Designing an antibody Fv against a cold-shock protein from Altererythrobacter

This site on the Altererythrobacter cold-shock protein poses a mixed chemical problem. Charged arginine, lysine and glutamate side chains share the surface with oily phenylalanines and leucines, and with glycines that offer little but backbone. A binder has to cover the nonpolar parts while finding partners for the polar groups it buries.

Target sequence: MRVFGTVRGFDCEAGTGFLGPEIGGLLIPFRRIDVLRDNDAEIFKSQRLSYEVEETGCGGQQAVNLRIA

Starting Fv: VH: EVQLVESGGGLVQPGGSLRLSCAASGFNLDRHSIHWVRQAPGKGLEWVAEFILISGIRYYADSVKGRFTISADTSKNTAYLQMNSLRAEDTAVYYCAREFPNKYLYFEGNDFEYWGQGTLVTVSS VL: DIQMTQSPSSLSASVGDRVTITCRASQSIYYPLAWYQQKPGKAPKLLIYSTSNLQSGVPSRFSGSRSGTDFTLTISSLQPEDFATYYCQQAFSVPLTFGQGTKVEIK

Computed backbone of the complex, before any changes:
Amino acid sequence: MRVFGTVRGFDCEAGTGFLGPEIGGLLIPFRRIDVLRDNDAEIFKSQRLSYEVEETGCGGQQAVNLRIA
Amino acid sequence: EVQLVESGGGLVQPGGSLRLSCAASGFNLDRHSIHWVRQAPGKGLEWVAEFILISGIRYYADSVKGRFTISADTSKNTAYLQMNSLRAEDTAVYYCAREFPNKYLYFEGNDFEYWGQGTLVTVSS
Amino acid sequence: DIQMTQSPSSLSASVGDRVTITCRASQSIYYPLAWYQQKPGKAPKLLIYSTSNLQSGVPSRFSGSRSGTDFTLTISSLQPEDFATYYCQQAFSVPLTFGQGTKVEIK
């Protein structure tokens, strides 16, 4: 199921960040390598992304198949 | 010289409406998130609302959802809080605040670096 | 929602004392927690951002740390100007939440 959120922070050296879901709740981690980008479009704070939520083996969640919205 | 100045507070009857303003100077509002935080007399801080201007996304505390609307006029560099269906428990000093912008390698999100002086809203018969 | 349980609610201390204030998150959070100081009739002032970083102009006697779900604000040697109410604030969940506050009073 595809949902929307806003980048709350992004560490460009680590290639990791967090999304605030548009509906609220806990921030969801994501990795740059999971962002589907046409070119070298930047990922920045307050940017809106669409994504899917995947459960991790540790009972946490991560965002995958992310697209700039 | 970042400044936030709230205005529009006053005395209003239960069920009434009031619009608060937050005039910003020293930065462009459209590049930031703006928040409203309130404090009832003798009580702690309560987050009320956020507007992320870049994305157009708004968030509200459950206690105000459906009654309050956060907005902004970027041509006036001013944010607003429209408060409808006011209740006695909405009595508080209302602050607007700007979060500390991320600058480096760590995530800092919603740390409120700048606050206005506050404006008092009293909801009483 | 992440709830922040702040302790103690109040304390009395003397100038020169070491003071520790704790906020406990209802869930494990990996991201920034802020600490604010508020004096009567004034807006809150940011002291600590991102759990342990001092805001510009904040004296070095203030420090912040985390152990698991426990976040602490420490004042190593209390000064007269430090008598105030202190709040923690989490930003790892929407809605954002504050601790209920800790009032630090002169003994």
């Amino acid at each position: 199921m595809r949902v929307f959120g806003t980048v709350r922070g992004f560490d460009c050296e680590a290639g990791t960040g967090f999304l605030g879901p548009e509906i609220g709740g806990l921030l969801i981690p994501f990795r740059r390598i999971d962002v589907l980008r046409d070119n070298d479009a930047e990922i920045f704070k307050s940017q809106r992304l669409s994504y899917e939520v995947e459960e991790t083996g540790c009972g946490g969640q991560q965002a995958v198949n992310l697209r700039i919205a | 010289e970042v400044q936030l100045v709230e205005s529009g507070g006053g005395l209003v009857q239960p069920g009434g409406s009031l619009r608060l303003s937050c005039a910003a100077s020293g930065f462009n509002l459209d590049r930031h998130s703006i928040h409203w935080v309130r404090q009832a007399p003798g009580k702690g801080l309560e987050w009320v609302a956020e507007f992320i201007l870049i994305s157009g996304i708004r968030y509200y505390a459950d206690s105000v959802k459906g009654r309050f609307t956060i907005s902004a006029d970027t041509s006036k560099n001013t944010a607003y809080l429209q408060m409808n269906s006011l209740r006695a428990e909405d009595t508080a000093v209302y602050y607007c605040a700007r979060e500390f912008p991320n600058k480096y390698l760590y995530f800092e999100g919603n740390d409120f670096e700048y606050w206005g002086q506050g404006t008092l809203v009293t909801v009483s018969s | 929602d992440i709830q922040m349980t702040q302790s103690p609610s109040s304390l009395s201390a003397s100038v020169g004392d070491r003071v520790t204030i704790t906020c406990r998150a209802s869930q494990s959070i990996y991201y920034p927690l802020a600490w604010y100081q508020q004096k009567p009739g004034k807006a809150p002032k940011l002291l600590i951002y991102s759990t342990s970083n001092l805001q510009s102009g904040v004296p070095s006697r203030f420090s912040g740390s985390r152990s698991g779900t426990d976040f602490t604000l420490t004042i190593s040697s209390l000064q007269p100007e430090d008598f105030a109410t202190y709040y923690c604030q989490q930003a790892f969940s929407v809605p954002l939440t504050f601790g209920q506050g800790t009032k630090v009073e002169i003994k």

The structures and binding effects described here are all computed, and none has been measured. Residues are numbered sequentially along each chain, not by an antibody scheme.

In the starting model, heavy-chain Glu50 and Glu99 form salt bridges with target Arg8 and Lys45, respectively, while light-chain CDR-L3 pairs with the backbone of target Gly25 and Leu27. Each round makes replacements in the reference, the best design so far, and is judged against it.

1. Q: What does light-chain V94P do in CDR-L3? A: Predicted binding is reduced, and the starting design remains the reference. Light-chain Val94 shares a backbone hydrogen bond with target Gly25, whereas the variant cannot be placed reliably on the target. Proline lacks an amide hydrogen and restricts the backbone, so it may disrupt this pairing.

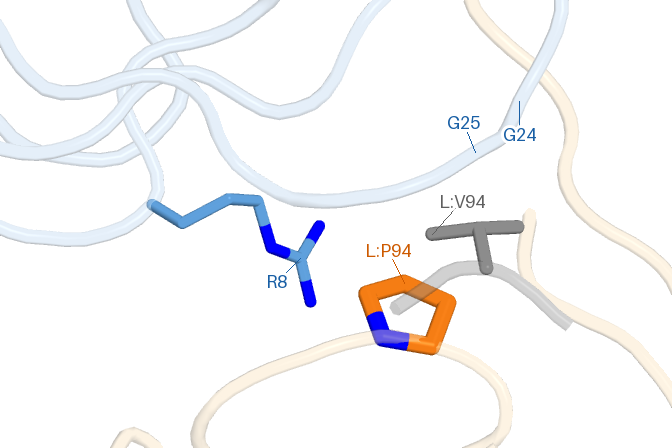
Light-chain V94P is shown with target Arg8, Gly24 and Gly25, with the old side chain in gray, the new one in orange and target residues in blue. In every panel, a dashed line is a polar contact in that particular model; the text counts only contacts that most of the models share.

2. Q: How does heavy-chain S55W/F100Y/P101I fare? A: The modelled interaction gets much weaker, and the set is dropped. Ser55 in CDR-H2 only grazes target Thr6, Ser46 and Arg48, while Phe100 and Pro101 in CDR-H3 brush target Lys45. The variant has no dependable pose. Tryptophan may crowd the interface, or losing proline may loosen the loop, but no single replacement can be blamed.

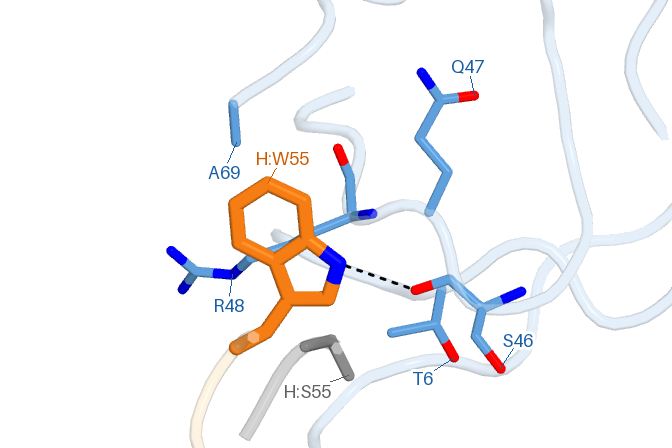
Heavy-chain S55W is shown with target Thr6, Ser46, Gln47, Arg48 and Ala69.

3. Q: What follows from heavy-chain E99K/F100Y with light-chain S93F? A: Predicted binding is greatly reduced, so the reference stands. In the reference, heavy-chain Glu99 pairs with target Lys45, heavy-chain Phe100 skims that lysine, and light-chain Ser93 rests against target Leu26. The new contacts are uncertain. Turning a salt bridge into two neighboring positive charges is a plausible cause, though this round does not isolate it.

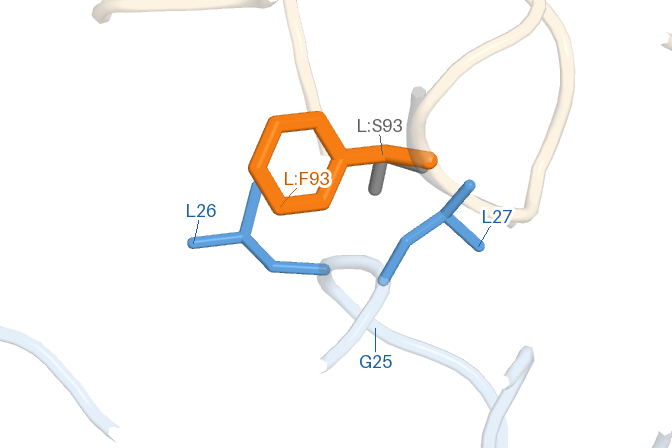
Light-chain S93F, with the variant laid onto the earlier pose, appears beside target Gly25, Leu26 and Leu27.

4. Q: What is the effect of light-chain F92V in CDR-L3? A: The modelled interaction gets weaker, and valine is not kept. Light-chain Phe92 makes a backbone hydrogen bond with target Leu27, and the variant yields no trustworthy arrangement. Valine has the same backbone groups, which suggests that side-chain size or shape helps support the pairing.

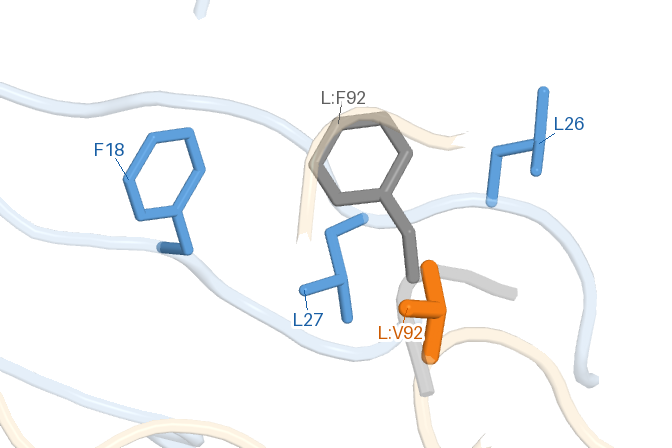
Light-chain F92V is drawn with target Phe18, Leu26 and Leu27.

5. Q: What happens with heavy-chain Y106P in CDR-H3? A: Predicted binding is essentially unchanged, and the reference keeps tyrosine. That tyrosine has no lasting contact with the target, while proline lies against target Asp11. Heavy-chain Tyr59 also gains a hydrogen bond to the backbone of target Gly20 and contact with Pro21. These additions bring no clear predicted benefit.

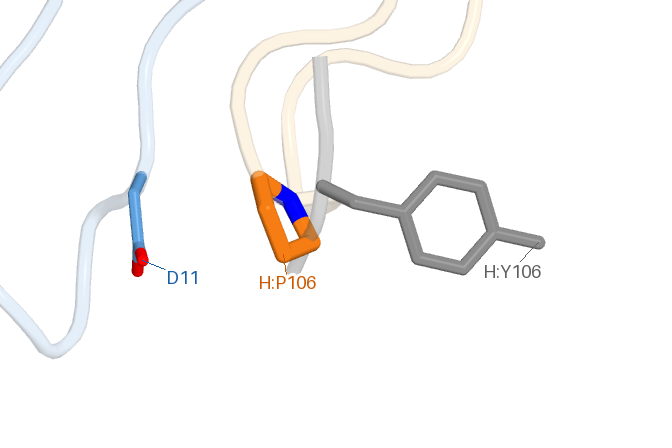
Heavy-chain Y106P appears beside target Asp11.

6. Q: How does CDR-H2 respond to heavy-chain E50Q/S55G/I57L? A: Predicted binding falls sharply, and none of the replacements is retained. Beforehand, heavy-chain Glu50 pairs with target Arg8, heavy-chain Ile57 sits against target Glu22 and Arg48, and heavy-chain Ser55 makes only glancing contact. Afterward, the placement is unreliable. Neutral glutamine cannot form the salt bridge, a likely cost, but glycine's flexibility and leucine's different branching may also contribute.

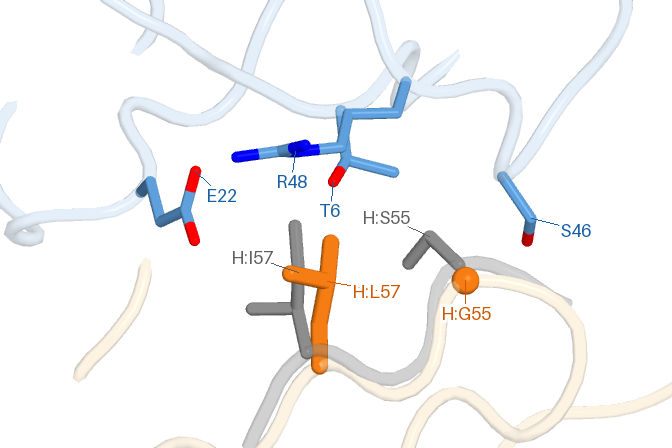
Heavy-chain S55G/I57L, with the variant laid onto the earlier pose, is shown with target Thr6, Glu22, Ser46 and Arg48.

7. Q: What does light-chain Y31S do in CDR-L1? A: The modelled interaction holds about level, and the reference stays as it is. Tyrosine lies against target Phe18, whereas the short serine makes no steady contact. Meanwhile, heavy-chain Ser55 meets target Arg48, and heavy-chain Tyr59 meets target Pro21 and Gly24, which may offset the lost aromatic contact.

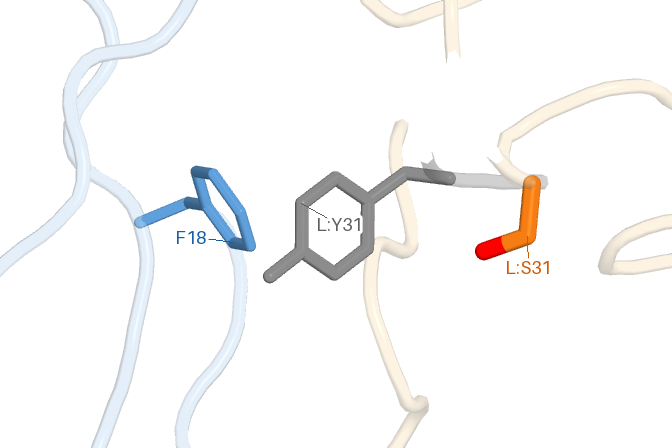
Light-chain Y31S is drawn with target Phe18.

8. Q: What comes of light-chain F92Y? A: Predicted binding is improved, and this variant becomes the reference. Tyrosine keeps the backbone hydrogen bond with target Leu27 and now nestles against Phe18, Leu26 and Leu27. Light-chain Ser93 gains a hydrogen bond to the backbone of target Gly25, and heavy-chain Tyr59 reaches target Gly24, though heavy-chain Ile57 loses target Arg48. The gain probably reflects better seating of the ring on this nonpolar patch, since the added hydroxyl shows no bond to the target.

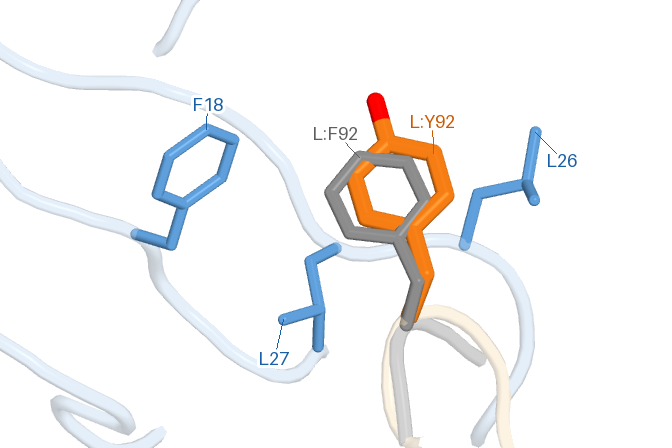
Light-chain F92Y is shown with target Phe18, Leu26 and Leu27.

9. Q: How does heavy-chain S33K in CDR-H1 fare? A: The modelled interaction gets far weaker, and lysine is rejected. The serine only just reaches target Ser46, and the variant has no convincing pose. A long, positive side chain may fit poorly so near target Arg8 and Lys45, through crowding, repulsion or both.

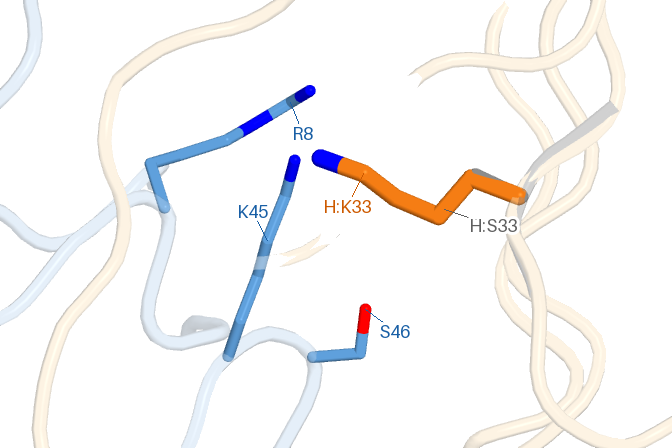
Heavy-chain S33K, with the variant laid onto the earlier pose, appears with target Arg8, Lys45 and Ser46.

10. Q: What is the effect of heavy-chain F107L in CDR-H3? A: Predicted binding is about the same, so the reference keeps phenylalanine. Its ring covers target Gly9, Phe10, Asp11 and Phe18, while leucine retains only Gly9 and Phe18. A smaller nonpolar side chain apparently serves about as well here.

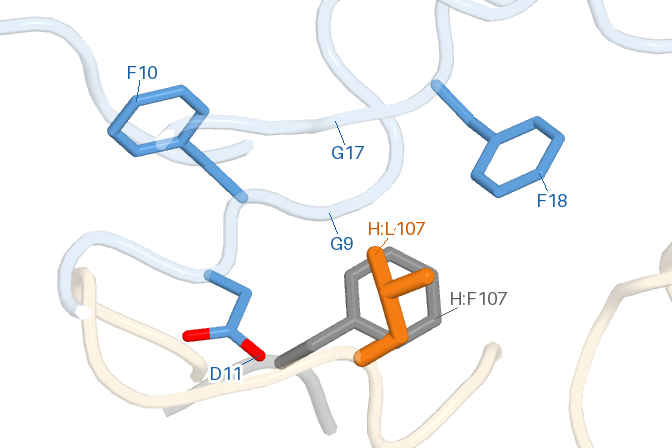
Heavy-chain F107L is drawn with target Gly9, Phe10, Asp11, Gly17 and Phe18.

11. Q: What happens with light-chain Y31R? A: Predicted binding is reduced, and tyrosine stays. In the current reference, light-chain Tyr31 hydrogen-bonds to the backbone of target Arg8 and leans on target Phe18 and Leu27. Arginine holds none of these contacts. Serine is tolerated in round 7, so losing the ring may not be the whole cause: the positive charge may be unwelcome, or tyrosine may matter more in this reference.

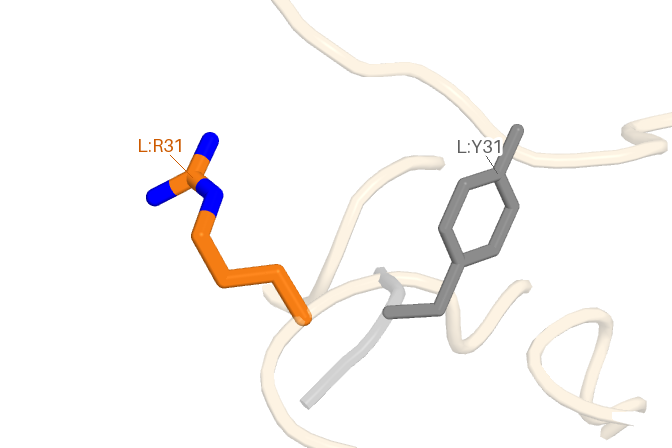
Light-chain Y31R is shown with the old binder laid onto the new pose and no target residue close enough to draw.

12. Q: What follows from heavy-chain L105G/G109S with light-chain Y31S? A: The modelled interaction weakens greatly, and the set is discarded. In the reference's CDR-H3, Leu105 grazes target Asp11 and Gly109 has no steady contact, while light-chain Tyr31 engages target Arg8, Phe18 and Leu27. The variant's contacts cannot be assigned with confidence. A floppier loop or the missing tyrosine could be responsible, but the effects cannot be separated.

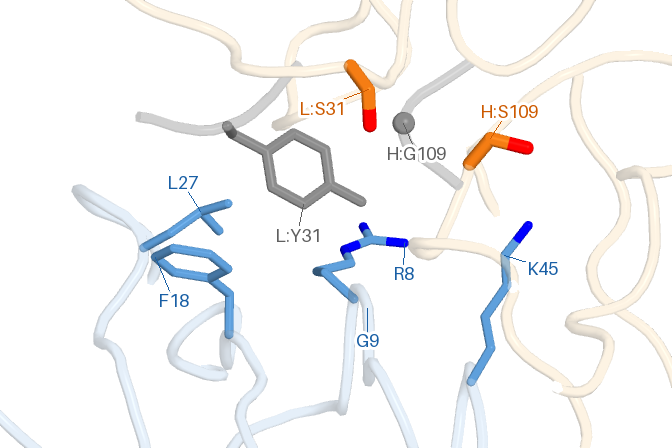
Heavy-chain G109S and light-chain Y31S appear with target Arg8, Gly9, Phe18, Leu27 and Lys45.

13. Q: How does heavy-chain S33N/F107L/G109S fare? A: The modelled interaction gets stronger, and all three replacements enter the reference. Heavy-chain Asn33 hydrogen-bonds to target Ser46, which serine scarcely reaches. Heavy-chain Ser109 makes a backbone hydrogen bond to target Lys45 that glycine lacks in the preceding reference, and heavy-chain Leu107 keeps target Phe10 and Asp11 while giving up Gly9 and Phe18. Heavy-chain Asn102 also bonds to target Ser46, as heavy-chain Ile54 loses contact with it. Since F107L alone is neutral, the new polar contacts are a plausible explanation, but no one replacement earns the credit.

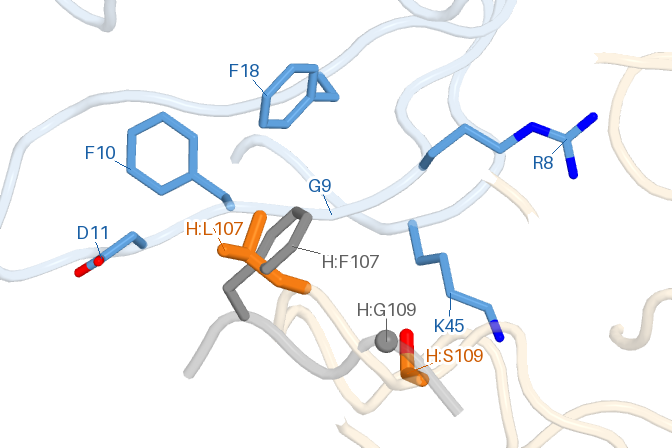
Heavy-chain F107L/G109S is shown with target Arg8, Gly9, Phe10, Asp11, Phe18 and Lys45.

14. Q: What does heavy-chain E108V do in CDR-H3? A: Predicted binding is reduced, so glutamate remains. It has no steady target contact, whereas valine touches target Phe18, and heavy-chain Ile54 regains target Ser46. However, light-chain Tyr31 loses its bond to target Arg8 and its contact with Leu27, and heavy-chain Leu107 loses target Asp11. The new nonpolar contact seems to come at its neighbors' expense.

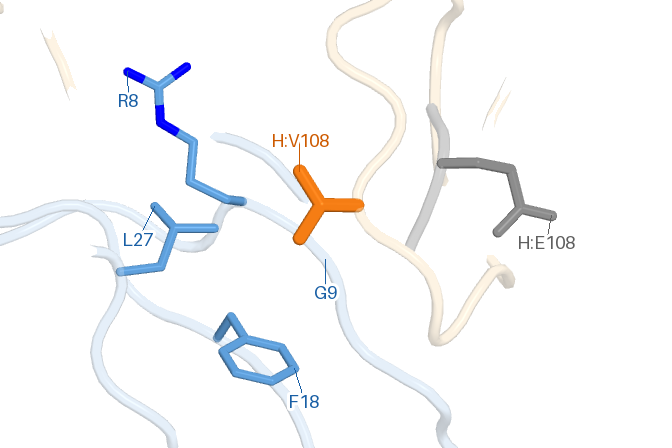
Heavy-chain E108V is drawn with target Arg8, Gly9, Phe18 and Leu27.

15. Q: What comes of light-chain P95L in CDR-L3? A: Predicted binding is improved, and leucine is carried forward. Neither side chain makes steady contact with the target. Adjacent light-chain Val94 gains target Gly20, while heavy-chain Ser55, Tyr59 and Leu107 lose target Arg48, Gly24 and Asp11, respectively. The contacts do not readily explain the gain, though removing proline may let the loop settle differently.

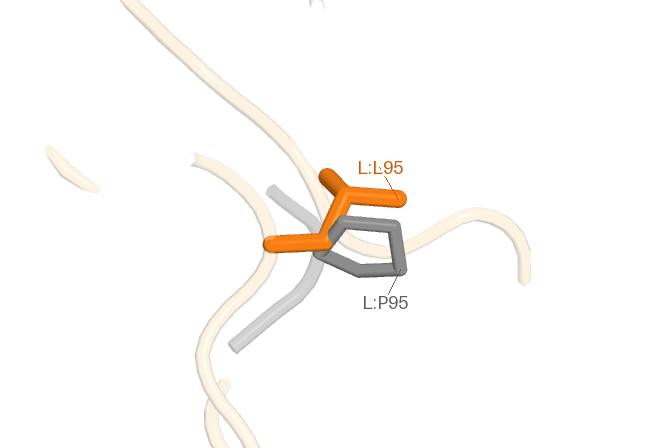
Light-chain P95L is shown with no target residue close enough to draw.

16. Q: What is the effect of light-chain Y92L? A: The modelled interaction gets weaker, and the reference keeps tyrosine. Leucine preserves the backbone bond with target Leu27 but loses the ring's packing against Phe18, Leu26 and Leu27. Light-chain Ser93 gains target Leu26, yet heavy-chain Ile52, Ile54 and Ser109 lose links to target Ser46, Phe44 and Lys45, respectively. Together with round 4, this suggests that the position needs an aromatic ring as well as nonpolar character.

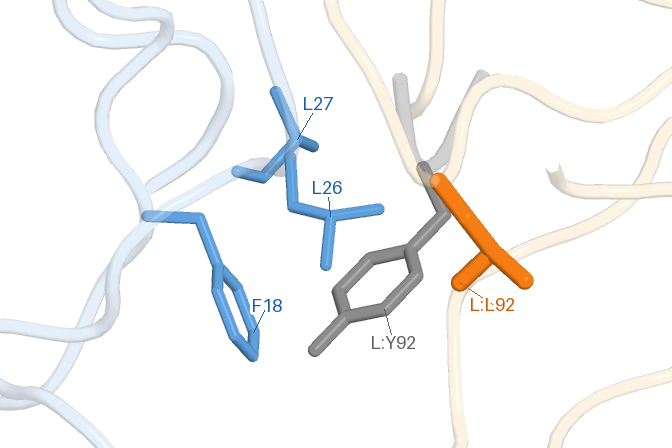
Light-chain Y92L appears with target Phe18, Leu26 and Leu27.

17. Q: What happens with light-chain S93N? A: Predicted binding is effectively unchanged, and serine is retained. Serine lightly brushes target Gly25, Leu26 and Leu27, while asparagine sits more closely against Gly25 and Leu26. Either small polar side chain appears to fit.

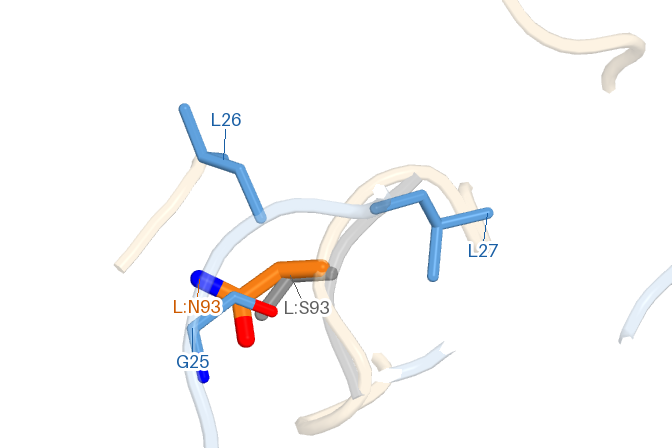
Light-chain S93N is drawn with target Gly25, Leu26 and Leu27.

The best design overall comes from round 15 and carries heavy-chain S33N/F107L/G109S with light-chain F92Y/P95L. Its predicted binding is greatly improved over the start, and its interface is modelled with confidence.

Final Fv: VH: EVQLVESGGGLVQPGGSLRLSCAASGFNLDRHNIHWVRQAPGKGLEWVAEFILISGIRYYADSVKGRFTISADTSKNTAYLQMNSLRAEDTAVYYCAREFPNKYLYLESNDFEYWGQGTLVTVSS VL: DIQMTQSPSSLSASVGDRVTITCRASQSIYYPLAWYQQKPGKAPKLLIYSTSNLQSGVPSRFSGSRSGTDFTLTISSLQPEDFATYYCQQAYSVLLTFGQGTKVEIK

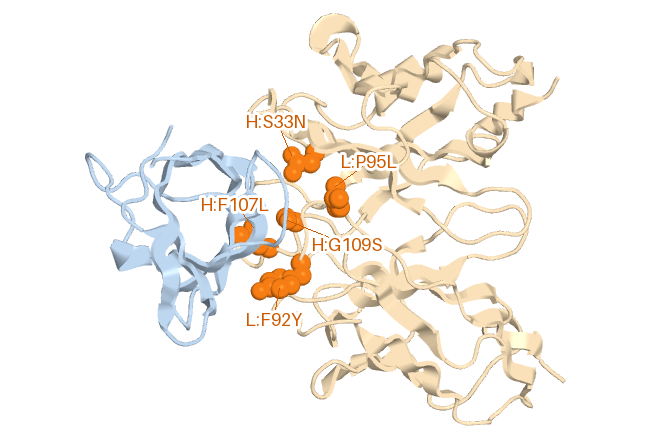
The whole final complex shows the target in pale blue, the binder in pale orange and the side chains that differ from the start as orange spheres.

For this target, the predictions favor acidic side chains at heavy-chain 50 and 99, facing target Arg8 and Lys45, although each is replaced only alongside other changes. Around target Ser46 and Lys45, they favor compact, neutral hydrogen-bonding residues, with heavy-chain Asn33 and Ser109 supported as part of a set. Heavy-chain Ile52, Ile54 and Ile57 supply nonpolar packing, and heavy-chain Tyr59 bonds to the backbone of target Gly20 and Pro21.

On the patch formed by target Phe18, Leu26 and Leu27, the predictions favor an aromatic residue at light-chain 92, with tyrosine the best of those tried and light-chain Tyr31 alongside. They also favor keeping the backbone pairing of light-chain 92 and 94 with target Leu27 and Gly25, and leucine over proline at light-chain 95. They argue against proline at light-chain 94, valine or leucine at light-chain 92, positive side chains at heavy-chain 33 or light-chain 31, and valine at heavy-chain 108, where an added contact comes with the loss of established ones.